The target was an archaeal protein containing the ligand-binding domain of the AsnC/Lrp transcription regulators. Its site combined an exposed strand, a neighbouring helical surface and a short helix near the N terminus.

Target sequence: MRRLELMELSGSVKAVLHLFVESGKLEDVCERLAKLPQTLDVYEVTGEYDIIAIIAVSSVEELRKFTSKVLPSVEGVKSSVTSVILHTHKRNGVETWE

Starting design, an 85-residue minibinder: SRLRLRYRISLVARIDGTEVRYRVEMDEKEVRIRVEMEGFSDVLRFPFPDDYTEEERLLFLQEAIEMLGDGEFDDVEFEEEEEEQ

Backbone model:
């Protein structure tokens, strides 16, 4: 089995987006992100980045398409660092073992 | 100590009329795909499981490069580079 396919065994590829946005665009970006079908969570945060979002897509190729088409189309997003999630240990206060 | 090789493969593609540059890199912890276009950038981080050997990391890198080569692009041109950091 290809290593990238191992990341897809749970039926989806999940990732953490760390977003930096244009001044004055934060609320609009959050609202747009929250309406995307791929988005599981959107948080305004303090620190180096402005937004943390959790997304799920059906494959690594769909992740590539998301970062090259969907995310750039959200007006006000300047850049992202997208970390693929290997395993979820706990979600919404409930431990997971999937 | 042993030289840590960092591989860099660059791909320039068109997606819906927009030029996108992908650059694939690797270190001991992850494969990174840098995405650059006008007014936007991203870095996709694909971490290795903790127990990967160097051979397994290189196979993973090769899979990432193959995935990009198989992507849906309007146009594509590959640039192969080997760099030491």

The binder's fourth strand paired with target residues K78 to V84 through backbone hydrogen bonds, while its helix lay against the target's N-terminal segment, V60 and R64. All structures and binding effects here were computed, and only experiments could confirm them. Every replacement was made in the binder, and each mutant was compared with the working design, the best one up to that point.

## Y52->F and F60->Y

Y52->F with F60->Y was predicted to be harmless, though no gain, and was not kept. In a binder loop, Y52 had rested against target R3, which phenylalanine only grazed. In the binder helix, the new tyrosine at position 60 stayed on target M7 but exchanged R3 and L4 for L6.

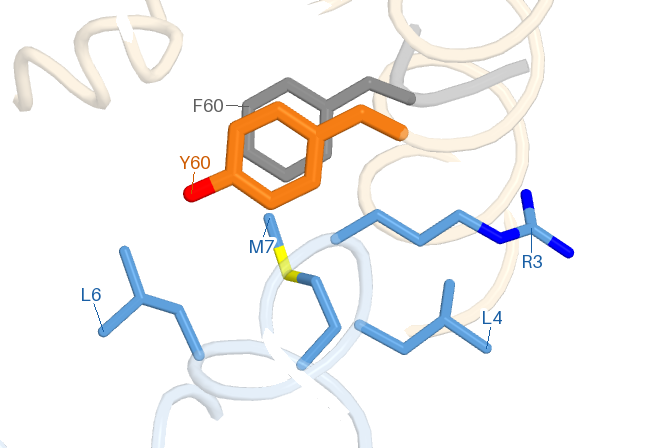
F60->Y is shown near target R3, L4, L6 and M7, with the old side chain gray, the new one orange and target residues blue. Dashes in these pictures mark polar contacts in a single prediction; the description keeps to bonds found in a majority of the models.

## A64->L

Predicted binding was stronger with A64->L, and this mutant became the working design. The small alanine in the binder helix had scarcely reached target L4, whereas leucine sat against it, probably burying more nonpolar surface. Elsewhere, binder P47 gained contact with target V84, and binder Y52 formed a hydrogen bond to target R3.

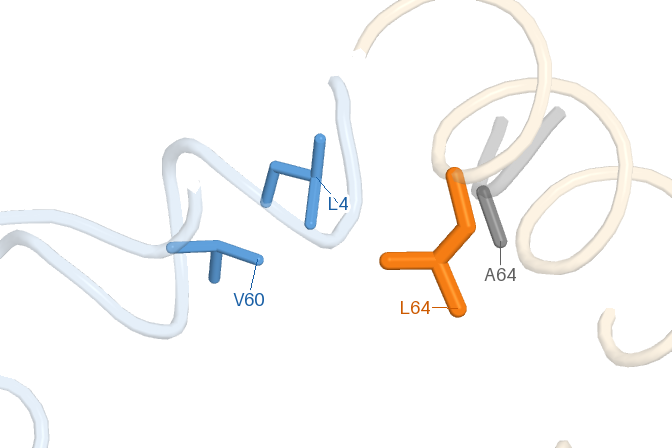
A64->L is shown beside target L4 and V60.

## P47->L and L68->I

The predicted effect of P47->L with L68->I was strongly negative. P47, in the pairing strand, had lain against target V84 and L86, but leucine only brushed L86. In the binder helix, isoleucine at position 68 gave up most of the contact with target R64. Both new side chains were nonpolar, which suggested a problem of shape, although this mutant could not separate their effects.

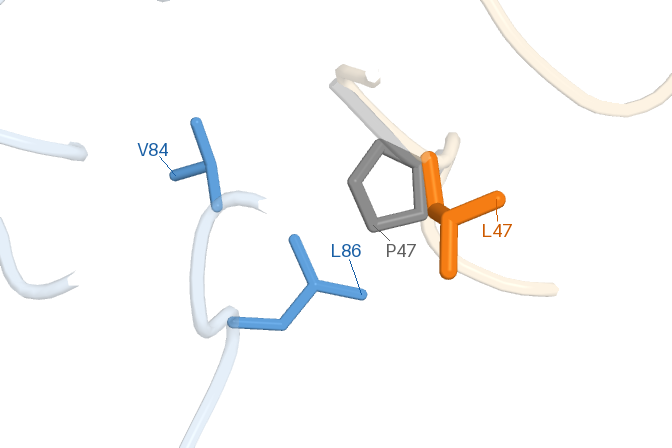
P47->L is shown with target V84 and L86.

## V35->H and E72->Q

V35->H with E72->Q was predicted to be harmful. Histidine in the binder's third strand made fuller contact with target S68, but binder M37 lost its own contact there, and binder Y22 lost its hydrogen bond to target R64. At loop position 72, neutral glutamine gave up the salt bridge to target K65. Crowding, the missing charge or both may have been responsible.

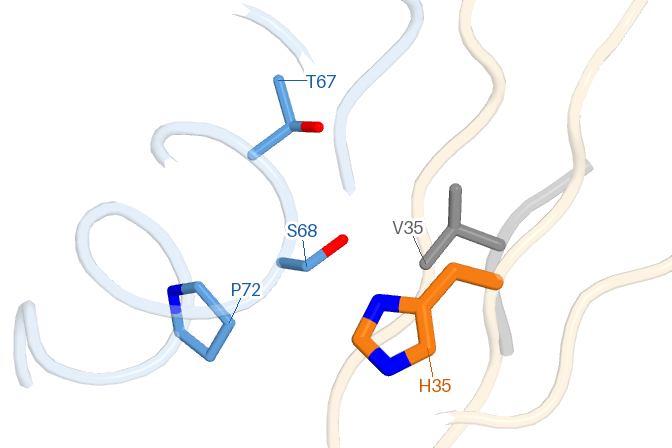
V35->H is shown near target T67, S68 and P72.

## D42->L and F46->L

With D42->L and F46->L, predicted binding was much weaker. Both sat in the pairing strand, where D42 had made hydrogen bonds to target S80 and T82, and F46 had nestled among target V60, L63 and V84. Leucine offered neither a polar tip nor a broad ring. The mutant could not be placed reliably on the target, so its new contacts were unknown.

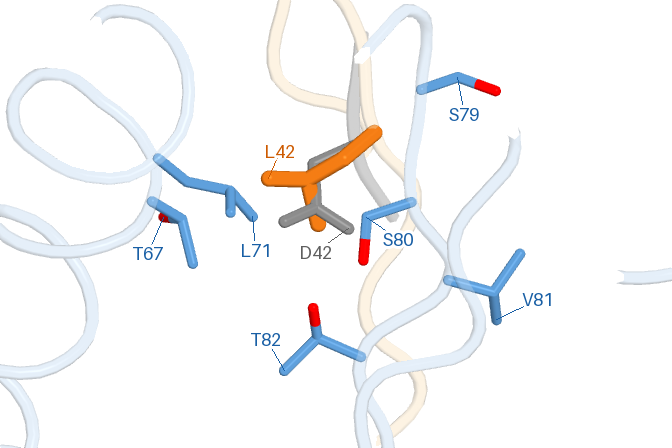
D42->L is overlaid on the earlier design's pose, near target T67, S80 and T82.

## V43->I and F60->M

The predicted effect of V43->I with F60->M was neutral, and the working design stayed as it was. Binder position 43 held target S80 and T82 through backbone hydrogen bonds, which isoleucine preserved. Methionine at position 60 still reached target R3 and M7, though no longer L4.

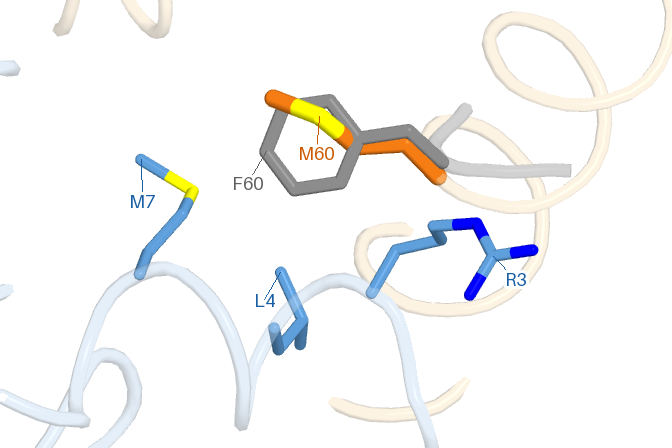
F60->M is shown with target R3, L4 and M7.

## D42->M

D42->M alone was predicted to be very harmful. Again, no trustworthy bound arrangement emerged. Methionine could not reproduce the aspartate's hydrogen bonds to the side chains of target S80 and T82 or to the T82 backbone, suggesting that this polar network helped fix the pairing strand in place.

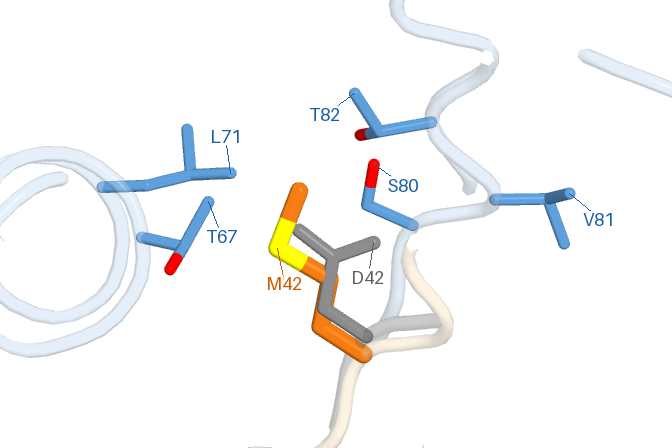
D42->M is shown near target T67, L71, S80 and T82.

## I15->E and F60->M

I15->E with F60->M had a positive predicted effect, and both joined A64->L in the working design. I15, in the binder's first strand, had only skimmed the target. Glutamate formed a salt bridge with target R64, accepted a hydrogen bond from S68 and lay against K69, suiting this basic, polar patch. Binder M60 retained only target M7. Since F60->M had brought no gain alongside V43->I, the glutamate was the likelier contributor, but it was never tested alone.

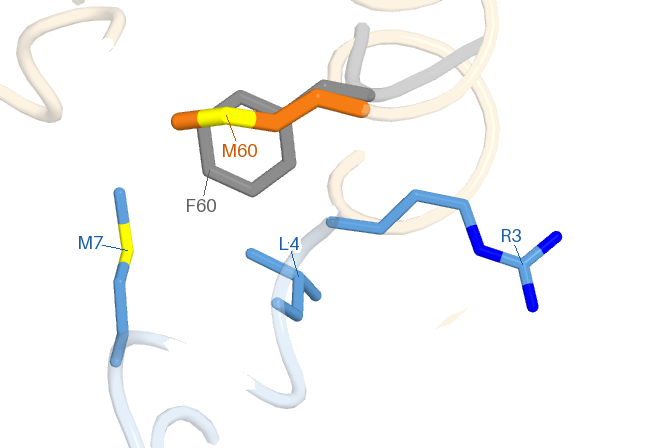
F60->M is shown beside target R3, L4 and M7.

## L5->V

Predicted binding was weaker after L5->V. Neither side chain at this binder loop position made lasting contact with the target, so the contacts did not explain the result.

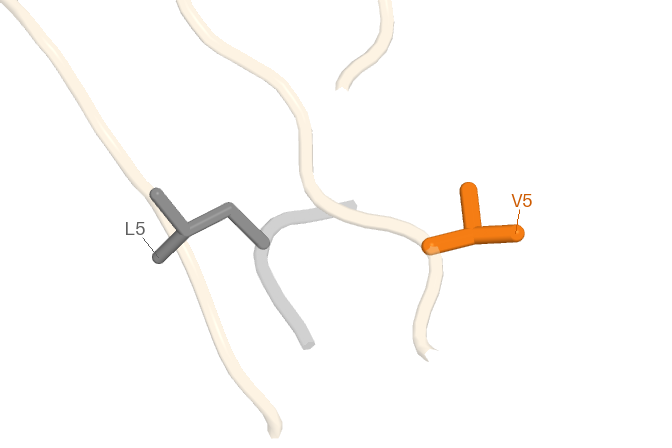
L5->V is shown with the old binder overlaid on the new pose and no target residue close enough to draw.

## R6->L and L59->E

R6->L with L59->E was predicted to be harmful. Binder loop position 6 had no stable target contact before or after. In the helix, E59 turned leucine's contact with target R3 into a salt bridge, but binder E72 lost its bridge to target K65, and binder E15 left target K69. The new charge pair apparently did not offset the combined costs of the replacements.

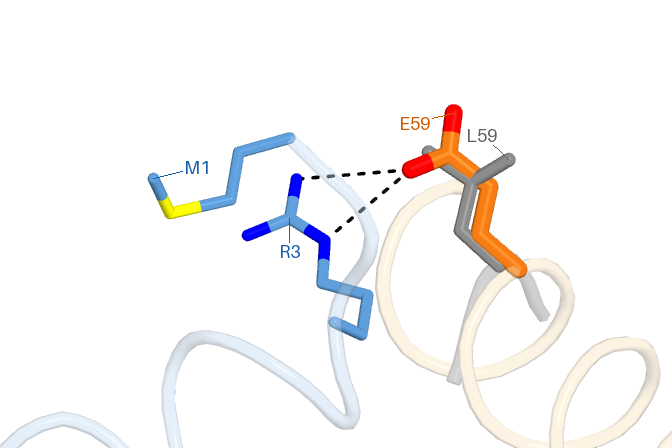
L59->E is shown with target M1 and R3.

## F46->L

F46->L by itself had a strongly negative predicted effect. The ring had spanned target M7, V60, L63 and V84, while leucine reached just M7 and V84. Along the same binder strand, D42 lost its hydrogen bond to target T67, and P47 lost contact with target V84. Leucine was probably too small for this hydrophobic pocket between the target's helices and strand.

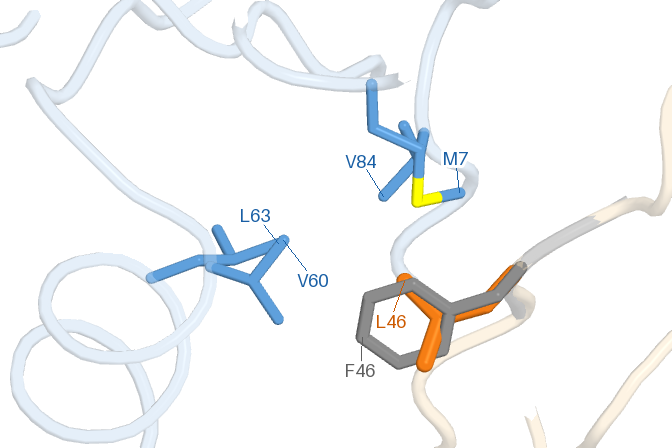
F46->L is shown among target M7, V60, L63 and V84.

## F46->L and Y52->E

Combining F46->L with Y52->E left predicted binding far weaker than that of the working design. This time leucine touched target V60 and V84 but missed M7 and L63, again covering only part of the pocket. Binder E52 formed a salt bridge with target R3, which did not rescue the mutant.

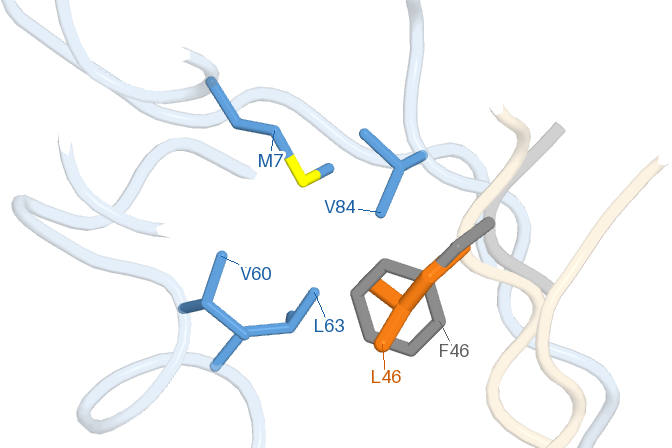
F46->L in this double mutant is shown with target M7, V60, L63 and V84.

## E63->W and L68->I

The predicted effect of E63->W with L68->I, both in the binder helix, was negative. Tryptophan stayed against target L4 but lost the glutamate's hydrogen bond to that residue's backbone and its contact with target R3. Binder L64 also came away from target L4, perhaps displaced by the bulky ring. As before, isoleucine at position 68 failed to maintain the contact with target R64.

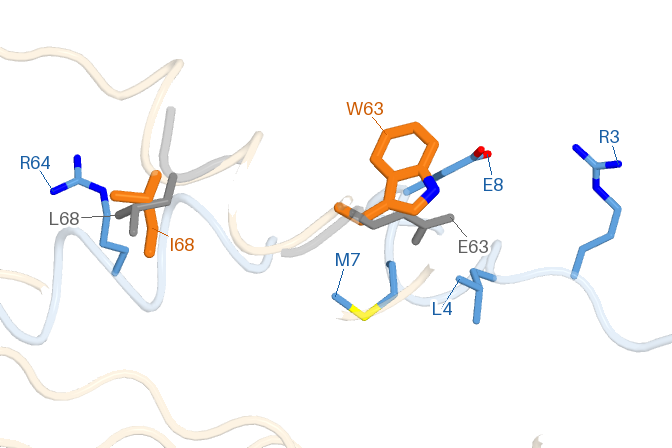
E63->W and L68->I are shown near target R3, L4, M7 and R64.

## F40->Y and D42->T

F40->Y with D42->T was predicted to be very harmful. In the pairing strand, tyrosine kept the ring's contacts with target L71, P72, V77 and S79, and added hydrogen bonds to target S80 and the T67 backbone. Threonine still bonded to target S80 but lost the aspartate's hydrogen bonds to T67 and T82. That loss fitted the earlier results at position 42, although a cost from placing tyrosine's hydroxyl in a largely nonpolar patch could not be excluded.

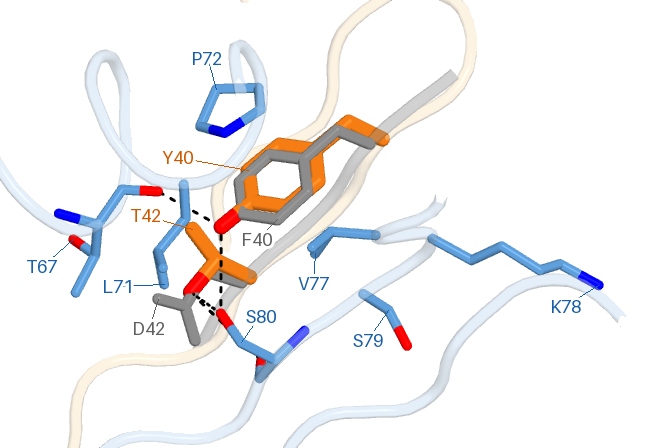
F40->Y and D42->T are shown with target T67, L71, P72, V77 and S80.

## E72->P

E72->P gave weaker predicted binding. The loop glutamate had made a salt bridge to target K65 and a hydrogen bond from its own backbone to target E61. Proline, which has neither a charge nor a backbone NH, lost both and made only glancing contact with target R64.

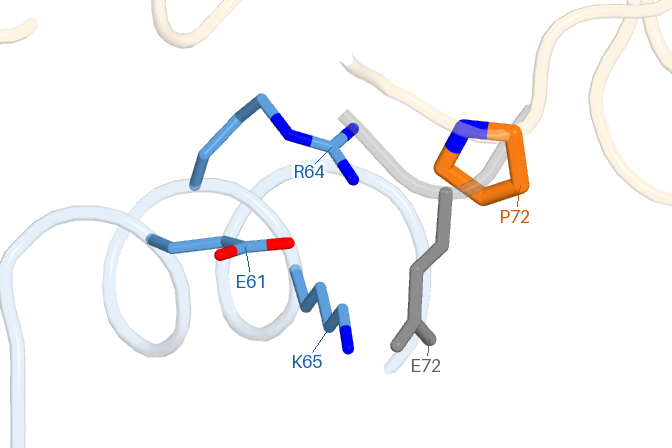
E72->P is shown near target E61, R64 and K65.

## Y22->E and E63->D

Y22->E with E63->D had a large negative predicted effect. Y22, in the binder's second strand, had leaned on target R64 and made hydrogen bonds to R64 and S68; glutamate offered only a salt bridge to R64. Binder E15 lost contact with target S68 and K69, and binder D16 lost its bridge to K69, possibly because too many acids now crowded together. The shorter D63 shifted its hydrogen bond from the backbone of target L4 to that of R3. Neither replacement was tested separately.

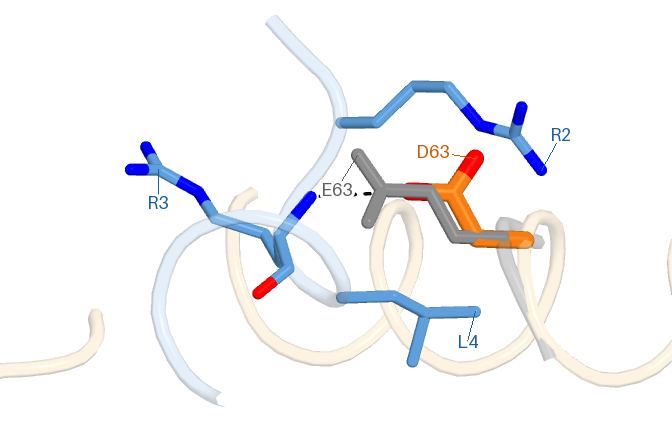
E63->D is shown with target R2, R3 and L4.

## P47->M

Predicted binding was much weaker with P47->M. Methionine kept target L86 but lost V84, as leucine had at this position. Farther away, binder E72 and F73 lost their contacts with target K65 and R64, respectively. Proline's compact ring may have both fitted this surface and restrained the binder backbone.

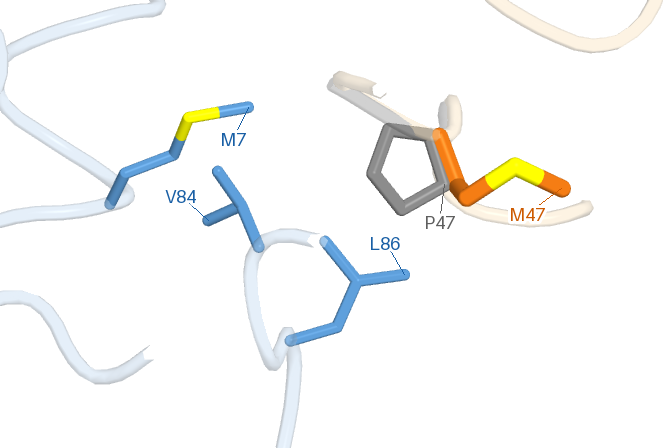
P47->M is shown near target M7, V84 and L86.

## The final design

The best design carried I15->E, F60->M and A64->L. Its predicted binding was much stronger than that of the starting design, and its interface was modelled with confidence.

Final sequence: SRLRLRYRISLVAREDGTEVRYRVEMDEKEVRIRVEMEGFSDVLRFPFPDDYTEEERLLMLQELIEMLGDGEFDDVEFEEEEEEQ

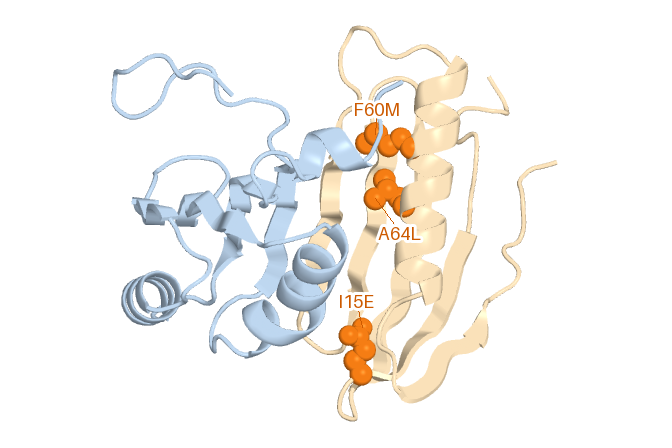
The final complex is shown with the target pale blue, the binder pale orange and side chains that differ from the start as orange spheres.

The predictions favored a binder strand paired with the target's exposed strand and carrying closely fitted side chains: aspartate at 42 for target T67, S80 and T82, phenylalanine at 46 for the pocket of target M7, V60, L63 and V84, and proline at 47 against target V84 and L86. Every mutant that altered one of these had much weaker predicted binding.

Around that core, they favored leucine at binder position 64 against target L4, and acids at binder positions 72 and probably 15 facing the target's basic helix. Results from paired replacements also supported keeping binder Y22, E63 and L68, while positions 43, 52 and 60 appeared to tolerate conservative changes. The predictions argued against stripping hydrogen bonds from position 42, shrinking the side chain at 46, swapping P47 for a flexible residue, or gaining a salt bridge at the expense of established contacts.